Changing a nanobody against a calcium-mediated lectin domain-containing protein

The target sequence, possibly a single domain of this protein: MAGNNTYVRITGNVAEINFGDEWGSQNLKVKANSRSVQYVRIKVDNEEFEASGSGEGNTIIFDRKLGTPCKKISATFEYQTENGGKLQSKLRSGGPYDIGRYKTLIVVAENGDDADYNDVIFEISGYSKQ

The starting binder, a nanobody of 119 residues: DVQLVESGGGLVQAGGSLRLSCAASGFTDNNGYMYWGRQAPGKGREWVSGIIPNPPSTAYAKSVKGRFTISRDNAKNTLYLQMNNLKPEDTALYYCARTNEDILVDDYWGQGTQVTVSS

Co-folded model of the target and the binder:
Amino acid sequence: MAGNNTYVRITGNVAEINFGDEWGSQNLKVKANSRSVQYVRIKVDNEEFEASGSGEGNTIIFDRKLGTPCKKISATFEYQTENGGKLQSKLRSGGPYDIGRYKTLIVVAENGDDADYNDVIFEISGYSKQ
Amino acid sequence: DVQLVESGGGLVQAGGSLRLSCAASGFTDNNGYMYWGRQAPGKGREWVSGIIPNPPSTAYAKSVKGRFTISRDNAKNTLYLQMNNLKPEDTALYYCARTNEDILVDDYWGQGTQVTVSS
């Protein structure tokens, strides 16, 4: 593994994010752009959350400001099929990106049917330490 | 003049149920993400459940998934938390909140309502 820098590792429908010490704040936001219900299981250090929802136009299905920056996030992405079952999403990541002190990192998910990779957007944003 | 006012807390035996309410006023729209948090004595704040309406999308901490149900009545601008199968570890001050879209500005918080679960 690289040193203490922030990085993302994708395995199937799971994204693992390891944060370096440079993050001073973190805002976690998950948005949906699909008529299919999206399921996102999120582990923030040792706390686990389950979010679900659907919608077009970047519908928020999870939004949390972290008081203390976390060290690790693991997120698992699935979507509901027309028959009510679940399938694993395909993932890509971008970042981390810096614009001055502003930091952002994204994981995007695709149901595999419209190829725009925006069915779920998981965005972690924040500011570097002072 | 933004206000979030919680109610519905009380004393309940383990295994029992309570329904919390949060009346929201002073917001210019009903699109914001709202959530419940809780704080037990001597512990930090714990995020419990969140929702956005229309269509409703929900999120839960794993410790409460399957026992708690968040909902929102947009016409009444009221957030609810139905708590079933309560356990002593659910004892806490429960507060509702609404996110501020500016990540540099604190969220809006209510004063909270006490829930005490006896064994």

The site lay mainly on the target's beta strands, where hydrophobic Phe49, Ile60, Ile61 and Phe62 adjoined charged Asp63, Arg64 and Lys65. The binder met it with its framework and two of its variable loops, CDR2 and CDR3. Numbering runs sequentially along each chain and follows no antibody scheme. All structures and binding effects described here were computed, not measured in a laboratory.

The first trial changed aspartate 102 and isoleucine 103, both in CDR3, to glutamine. Asp102 had hydrogen-bonded through its backbone to target Lys65, and Ile103 had rested against target Asn27 and Tyr127. With these changes, engagement with the target was predicted to be preserved, and the starting design was retained. Gln102 kept the backbone bond, which needs no particular side chain. Gln103 still touched target Asn27 and traded the Tyr127 contact for a hydrogen bond to target Ser125, perhaps an even exchange.

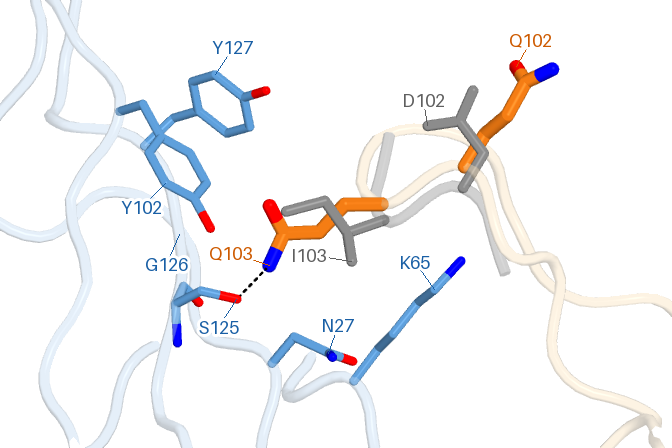
Aspartate 102 and isoleucine 103 to glutamine, with old side chains gray, new ones orange, and target residues including Asn27, Lys65, Ser125 and Tyr127 blue. These views use one predicted model apiece and draw its polar contacts as dashes; the text goes by what most predictions agree on, which may be fewer bonds.

The second trial changed proline 53 to valine in CDR2 and threonine 99 to aspartate in CDR3. Pro53 had made no lasting contact, while Thr99 had lain against target Asp63. The pair greatly weakened predicted binding and was dropped. Val53 also lacked a steady partner. Asp99 formed a salt bridge with target Lys29 but put its negative charge near target Asp63. Repulsion may have outweighed the bridge, although the valine could also have contributed.

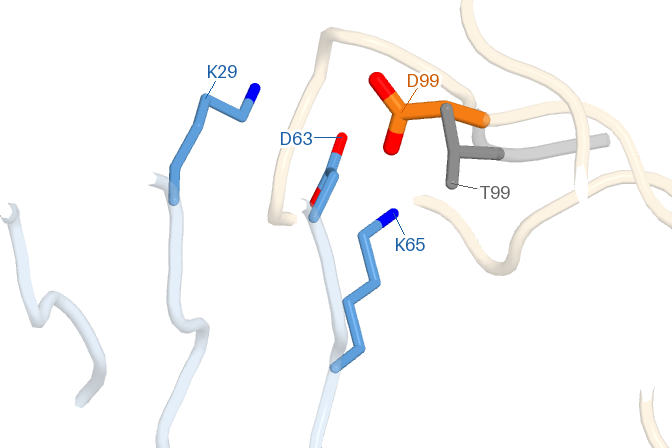
Threonine 99 to aspartate, with target Lys29, Asp63 and Lys65.

The third trial changed serine 57 to alanine in CDR2, where the serine had touched target Ile61. Applied to the best design so far, this favored predicted binding, and it was carried forward. Ala57 touched the same isoleucine. Alanine is serine without its hydroxyl, so the gain plausibly came from no longer holding a polar group against a hydrocarbon side chain that could not hydrogen-bond to it.

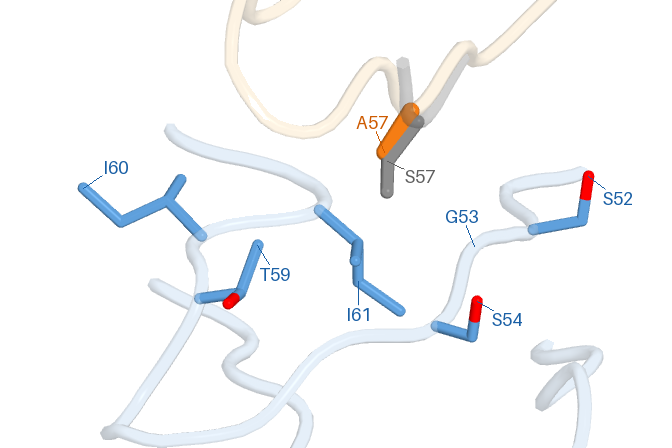
Serine 57 to alanine, with target Thr59, Ile60 and Ile61.

The fourth trial changed proline 53 to alanine and threonine 99 to valine. Of the old residues, only Thr99 had a steady partner, target Asp63. The variant's computed binding surpassed that of the best design so far, and both changes were kept. Val99 lay against target Asp63 and Ala53 made no lasting contact, so the contacts did not explain the gain or show which change produced it.

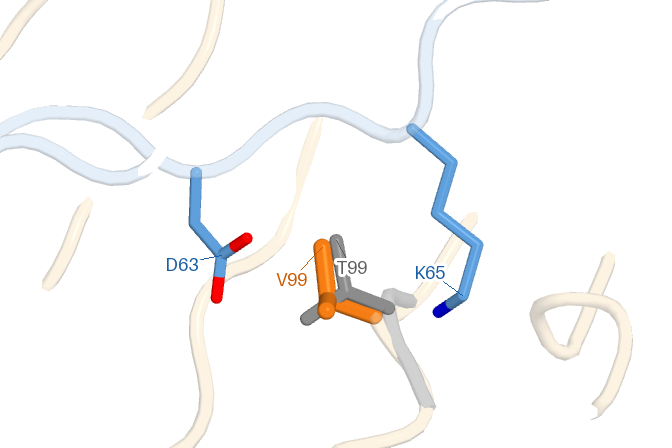
Threonine 99 to valine, with target Asp63 and Lys65.

The fifth trial changed isoleucine 52 to asparagine in CDR2, where the isoleucine had leaned on target Ile60. Once the binder took on this change, its predicted engagement was enhanced, and the variant became the best design so far. Asn52 still touched target Ile60. A polar amide might have suited a partly exposed position or the loop's shape, but the contacts gave no clear reason.

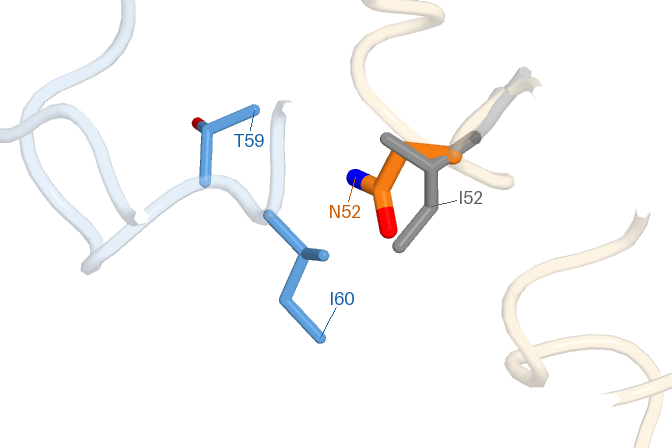
Isoleucine 52 to asparagine, with target Thr59 and Ile60.

The sixth trial changed alanine 57 to tyrosine and alanine 59 to isoleucine, both in CDR2. Ala57 had touched target Ile61, and Ala59 target Ala51 and Phe62. Together they sharply weakened modelled binding and were discarded. The variant could not be placed reliably on the target. Neighboring binder residues Thr58 and Tyr60 had paired backbone to backbone with a target strand, and such a close approach probably left little room for bulk at one or both positions.

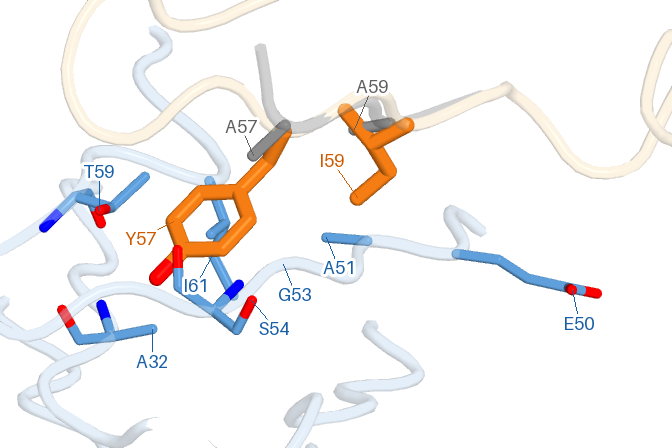
Alanine 57 to tyrosine and alanine 59 to isoleucine, overlaid on the earlier design's pose, with target Ala51 and Ile61.

The seventh trial changed valine 105 to alanine in CDR3. In the best design so far, Val105 had only grazed target Lys65. The change was neutral for predicted binding and was not kept. The backbone of Ala105 hydrogen-bonded to that lysine, while binder Ile103 lost contact with target Ser125. The valine's extra carbons apparently contributed little.

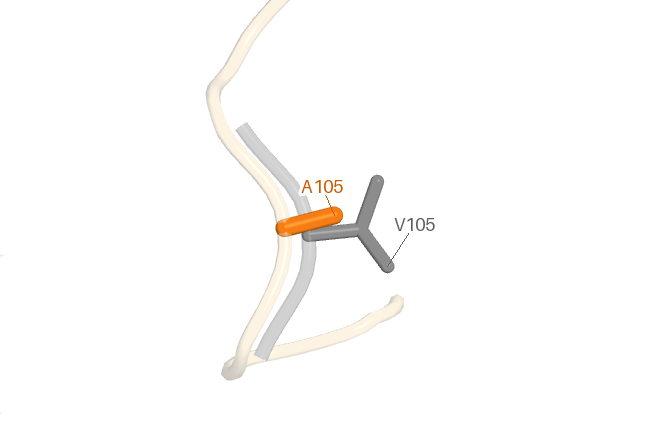
Valine 105 to alanine, with no target residue near enough to be drawn.

The eighth trial changed valine 99, which had rested on target Asp63, to arginine. Predicted binding resembled that of the best design so far, so valine stayed. Arg99 formed a salt bridge with target Asp63, hydrogen-bonded to target Asn27 and touched target Arg64 and Lys65. Binder Asp106 gained a salt bridge to target Lys65, and binder Glu101 no longer sat near the like-charged Asp63. However, binder Asn100 lost its backbone bond to that lysine, and Ile103 its contact with target Ser125. These losses, and the cost of stripping water from charged groups, may have offset the gains.

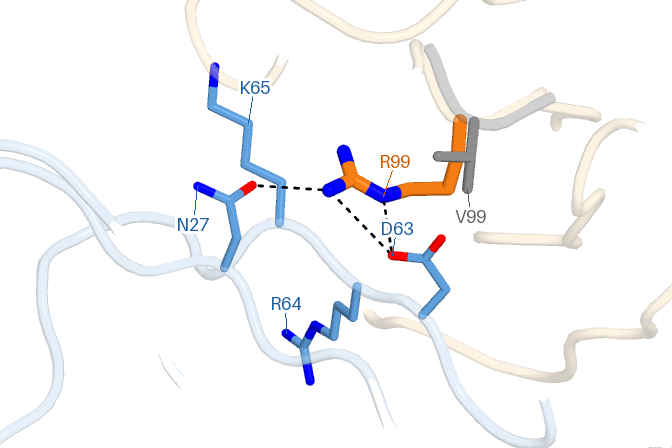
Valine 99 to arginine, with target Asn27, Asp63, Arg64 and Lys65.

The ninth trial changed tyrosine 33 to alanine in CDR1 and aspartate 107 to leucine in CDR3. Tyr33 had spanned target Ile60, Phe62 and Asp63, and Asp107 had formed a salt bridge with target Lys65. With both changes, engagement was expected to be severely impaired, and neither was kept. No dependable bound arrangement emerged. Alanine cannot cover the surface of an aromatic ring and leucine cannot pair with a charge, so either loss could have been responsible.

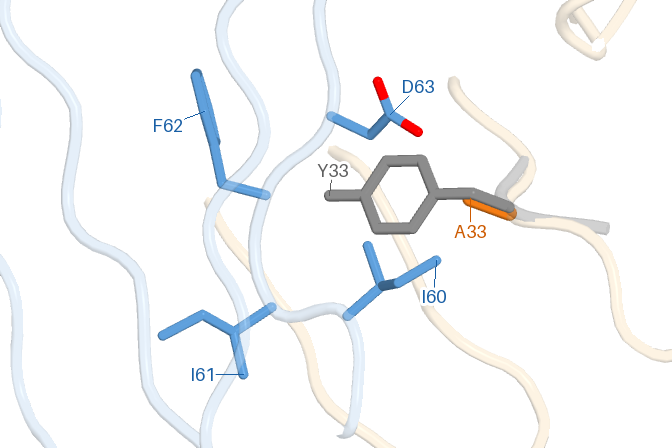
Tyrosine 33 to alanine, overlaid on the earlier design's pose, with target Ile60 through Asp63.

The tenth trial changed proline 55 to asparagine in CDR2 and valine 99 to lysine. The old residues had touched target Thr59 and Asp63, respectively. The pair left predicted binding about as it was and was not adopted. Asn55 added a hydrogen bond to target Thr59, and binder Asn52 and Pro56 gained bonds to the target backbone. Lys99, like arginine, bridged to target Asp63 and bonded to target Asn27. Yet binder Asn100 and Asp107 both let go of target Lys65, again suggesting that a long positive side chain here gained some contacts at the expense of others.

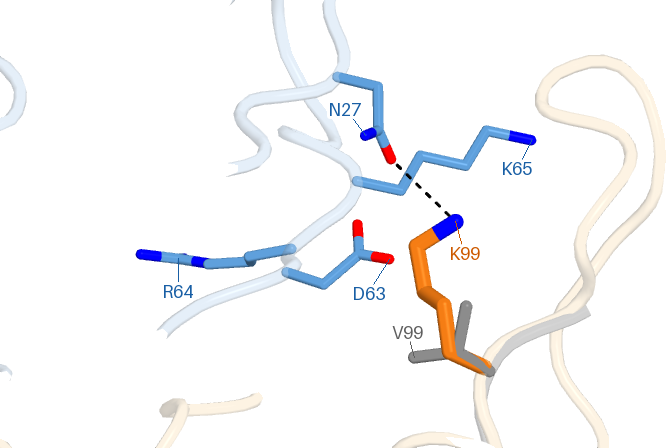
Valine 99 to lysine, with target Asn27, Asp63, Arg64 and Lys65.

The eleventh trial changed threonine 58 and isoleucine 103 to asparagine. Thr58 had shared a backbone hydrogen bond with target Ser52, and Ile103 had touched target Asn27, Ser125 and Tyr127. Applied to the best design so far, the changes were computed to be neutral for binding and were set aside. Asn58 preserved the backbone pairing. Asn103 exchanged its packing for a backbone bond to target Lys65, while binder Leu104 and Val105 picked up target Tyr102 and Tyr127, respectively. The loop seemed able to compensate.

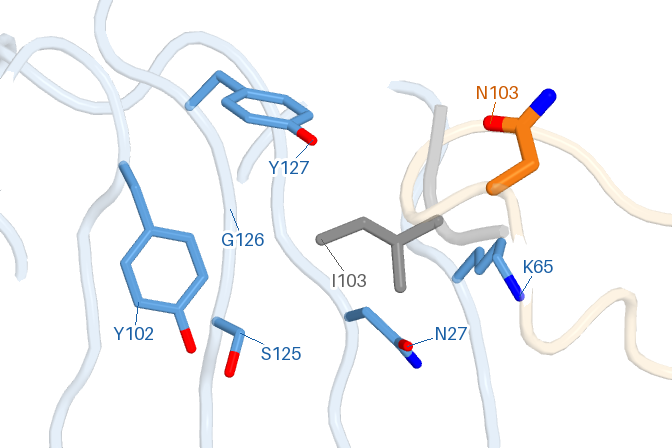
Isoleucine 103 to asparagine, with target Asn27, Lys65, Ser125 and Tyr127.

The twelfth trial changed leucine 104 to tyrosine in CDR3, where the leucine had lain on target Tyr127. The variant's modelled binding was similar to that of the best design so far, and leucine stayed. Tyr104 met the same partner, while binder Ile103 swapped target Ser125 for target Tyr102. An aromatic ring seemed to offer no advantage over leucine.

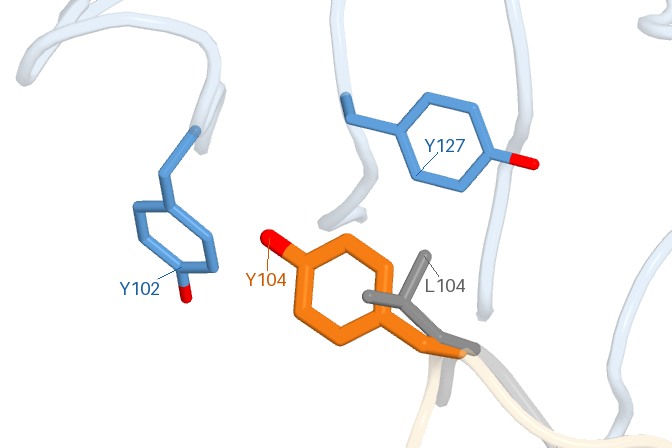
Leucine 104 to tyrosine, with target Tyr102 and Tyr127.

The thirteenth trial changed tyrosine 33 to asparagine and alanine 59 to lysine. Tyr33 had covered target Ile60, Phe62 and Asp63, and Ala59 had fitted against target Ala51 and Phe62. Taking on both greatly impaired the binder's predicted engagement, and they were dropped. The variant's position on the target was too uncertain to assign contacts. Losing the ring, or forcing a long charged side chain into a tight hydrophobic spot, could each have accounted for the result.

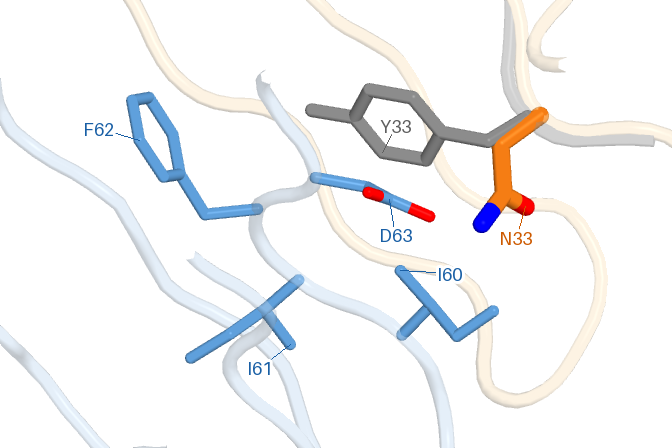
Tyrosine 33 to asparagine, overlaid on the earlier design's pose, with target Ile60 through Asp63.

The fourteenth trial changed proline 55 to aspartate and leucine 104 to phenylalanine. The old residues had rested on target Thr59 and Tyr127, respectively. These changes left computed binding essentially unaltered and were not carried forward. Both contacts persisted, Asp55 hydrogen-bonded to target Thr59, and binder Tyr33 and Asn52 bonded to the target backbone. Meanwhile Asn52 lost its packing against target Ile60, as did binder Ile103 against target Tyr127. New hydrogen bonds often just replace bonds to water, which may explain the lack of gain.

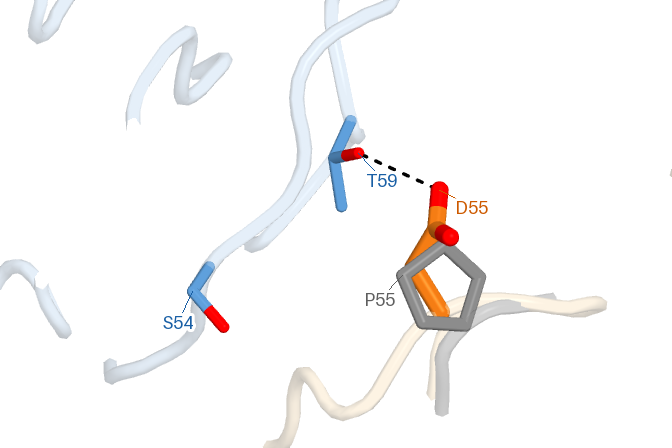
Proline 55 to aspartate, with target Ser54 and Thr59.

The fifteenth trial changed tyrosine 33 to isoleucine and asparagine 52 to aspartate. Both old residues had touched target Ile60, with Tyr33 also reaching target Phe62 and Asp63. Applied to the best design so far, the pair strongly disfavored predicted binding and was discarded. Ile33 reached only target Ile60, and Asp52 merely brushed target Thr59 and Ile60. Binder Pro55 lost target Thr59, and binder Glu101 lost its salt bridge to target Lys29 along with its proximity to Asp63. Isoleucine was perhaps a poor substitute for a broad ring, but the new charge beside a hydrophobic residue may also have hurt.

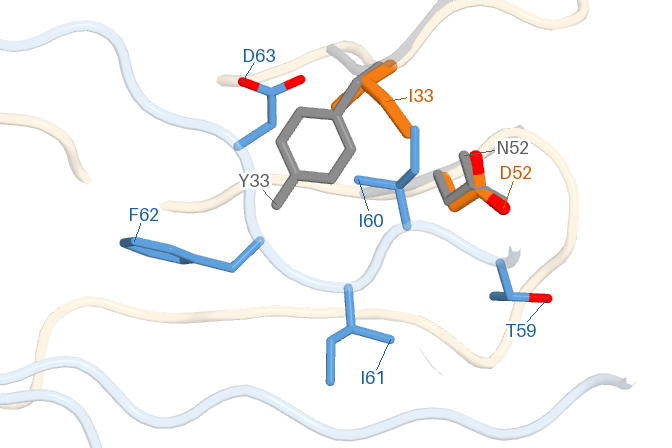
Tyrosine 33 to isoleucine and asparagine 52 to aspartate, with target Thr59 through Asp63.

The sixteenth trial changed leucine 104, which had touched target Tyr127, to arginine. Expected binding roughly matched that of the best design so far, which was retained. Arg104 lay against the same tyrosine. Since tyrosine and phenylalanine had done likewise, this contact appeared to accept large side chains of quite different chemistry.

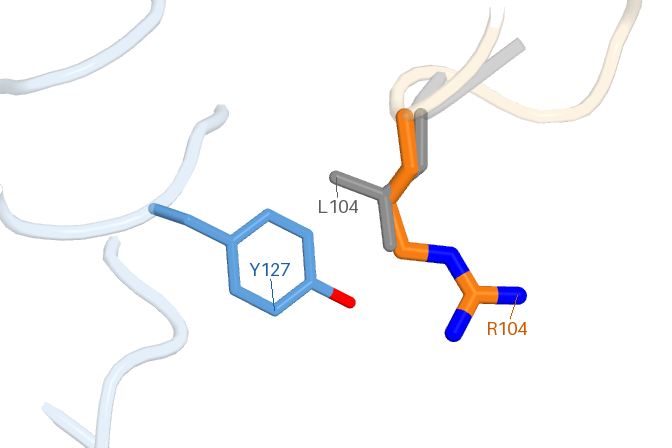
Leucine 104 to arginine, with target Tyr127.

The seventeenth trial changed alanine 57 to serine and valine 99 to aspartate. Ala57 had touched target Ile61, and Val99 target Asp63. With these changes, engagement was predicted to be heavily impaired, and neither was kept. Ser57 held its contact but undid the third trial's favorable change. Asp99 again sat near the negative target Asp63, this time without a salt bridge, and binder Glu101 drew away from both Asp63 and its own bridging partner, target Lys29. The restored hydroxyl and the repulsion probably both contributed.

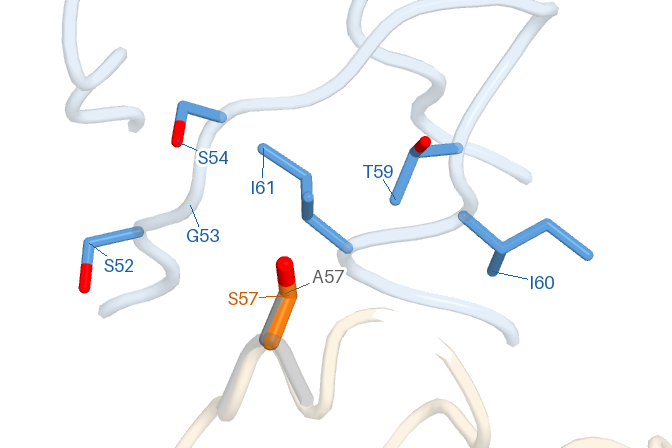
Alanine 57 to serine, with target Thr59, Ile60 and Ile61.

The best design overall came from the fifth trial and was predicted to bind far better than the start, with a confidently modelled interface. It carried isoleucine 52 to asparagine, proline 53 to alanine, serine 57 to alanine and threonine 99 to valine.

Its sequence: DVQLVESGGGLVQAGGSLRLSCAASGFTDNNGYMYWGRQAPGKGREWVSGINANPPATAYAKSVKGRFTISRDNAKNTLYLQMNNLKPEDTALYYCARVNEDILVDDYWGQGTQVTVSS

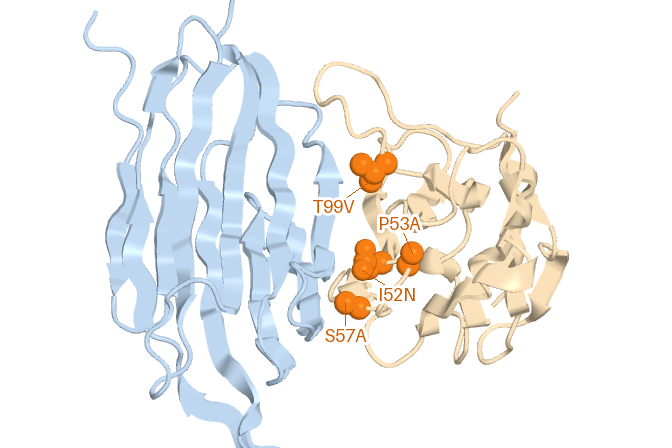
The whole final complex, with the target pale blue, the binder pale orange and the side chains that differ from the start as orange spheres.

The predictions favored a binder that paired its backbone at positions 58 and 60 with target Ser52 and Glu50 and covered the nearby hydrophobic patch. In the binder's framework, Trp47 lay on target Phe49, Phe62 and Arg64, and the binder's Lys62 and Lys65 bridged to target Glu48 and Glu50, though none of these was varied. Tyr33 and a small residue at 59 looked worth keeping, as did Asp107 opposite target Lys65, with the caution that each was replaced only alongside another change. The clearest preferences, each tested alone, were alanine over serine at 57 and asparagine over isoleucine at 52.

At binder position 99, the predictions favored valine, together with alanine at 53, and tolerated arginine or lysine. Positions 55, 58 and 102 to 105 accepted every substitution tried without clear benefit. The predictions argued against a negative charge at 99 facing target Asp63, bulky side chains at 57 and 59, and loss of the aromatic ring at 33.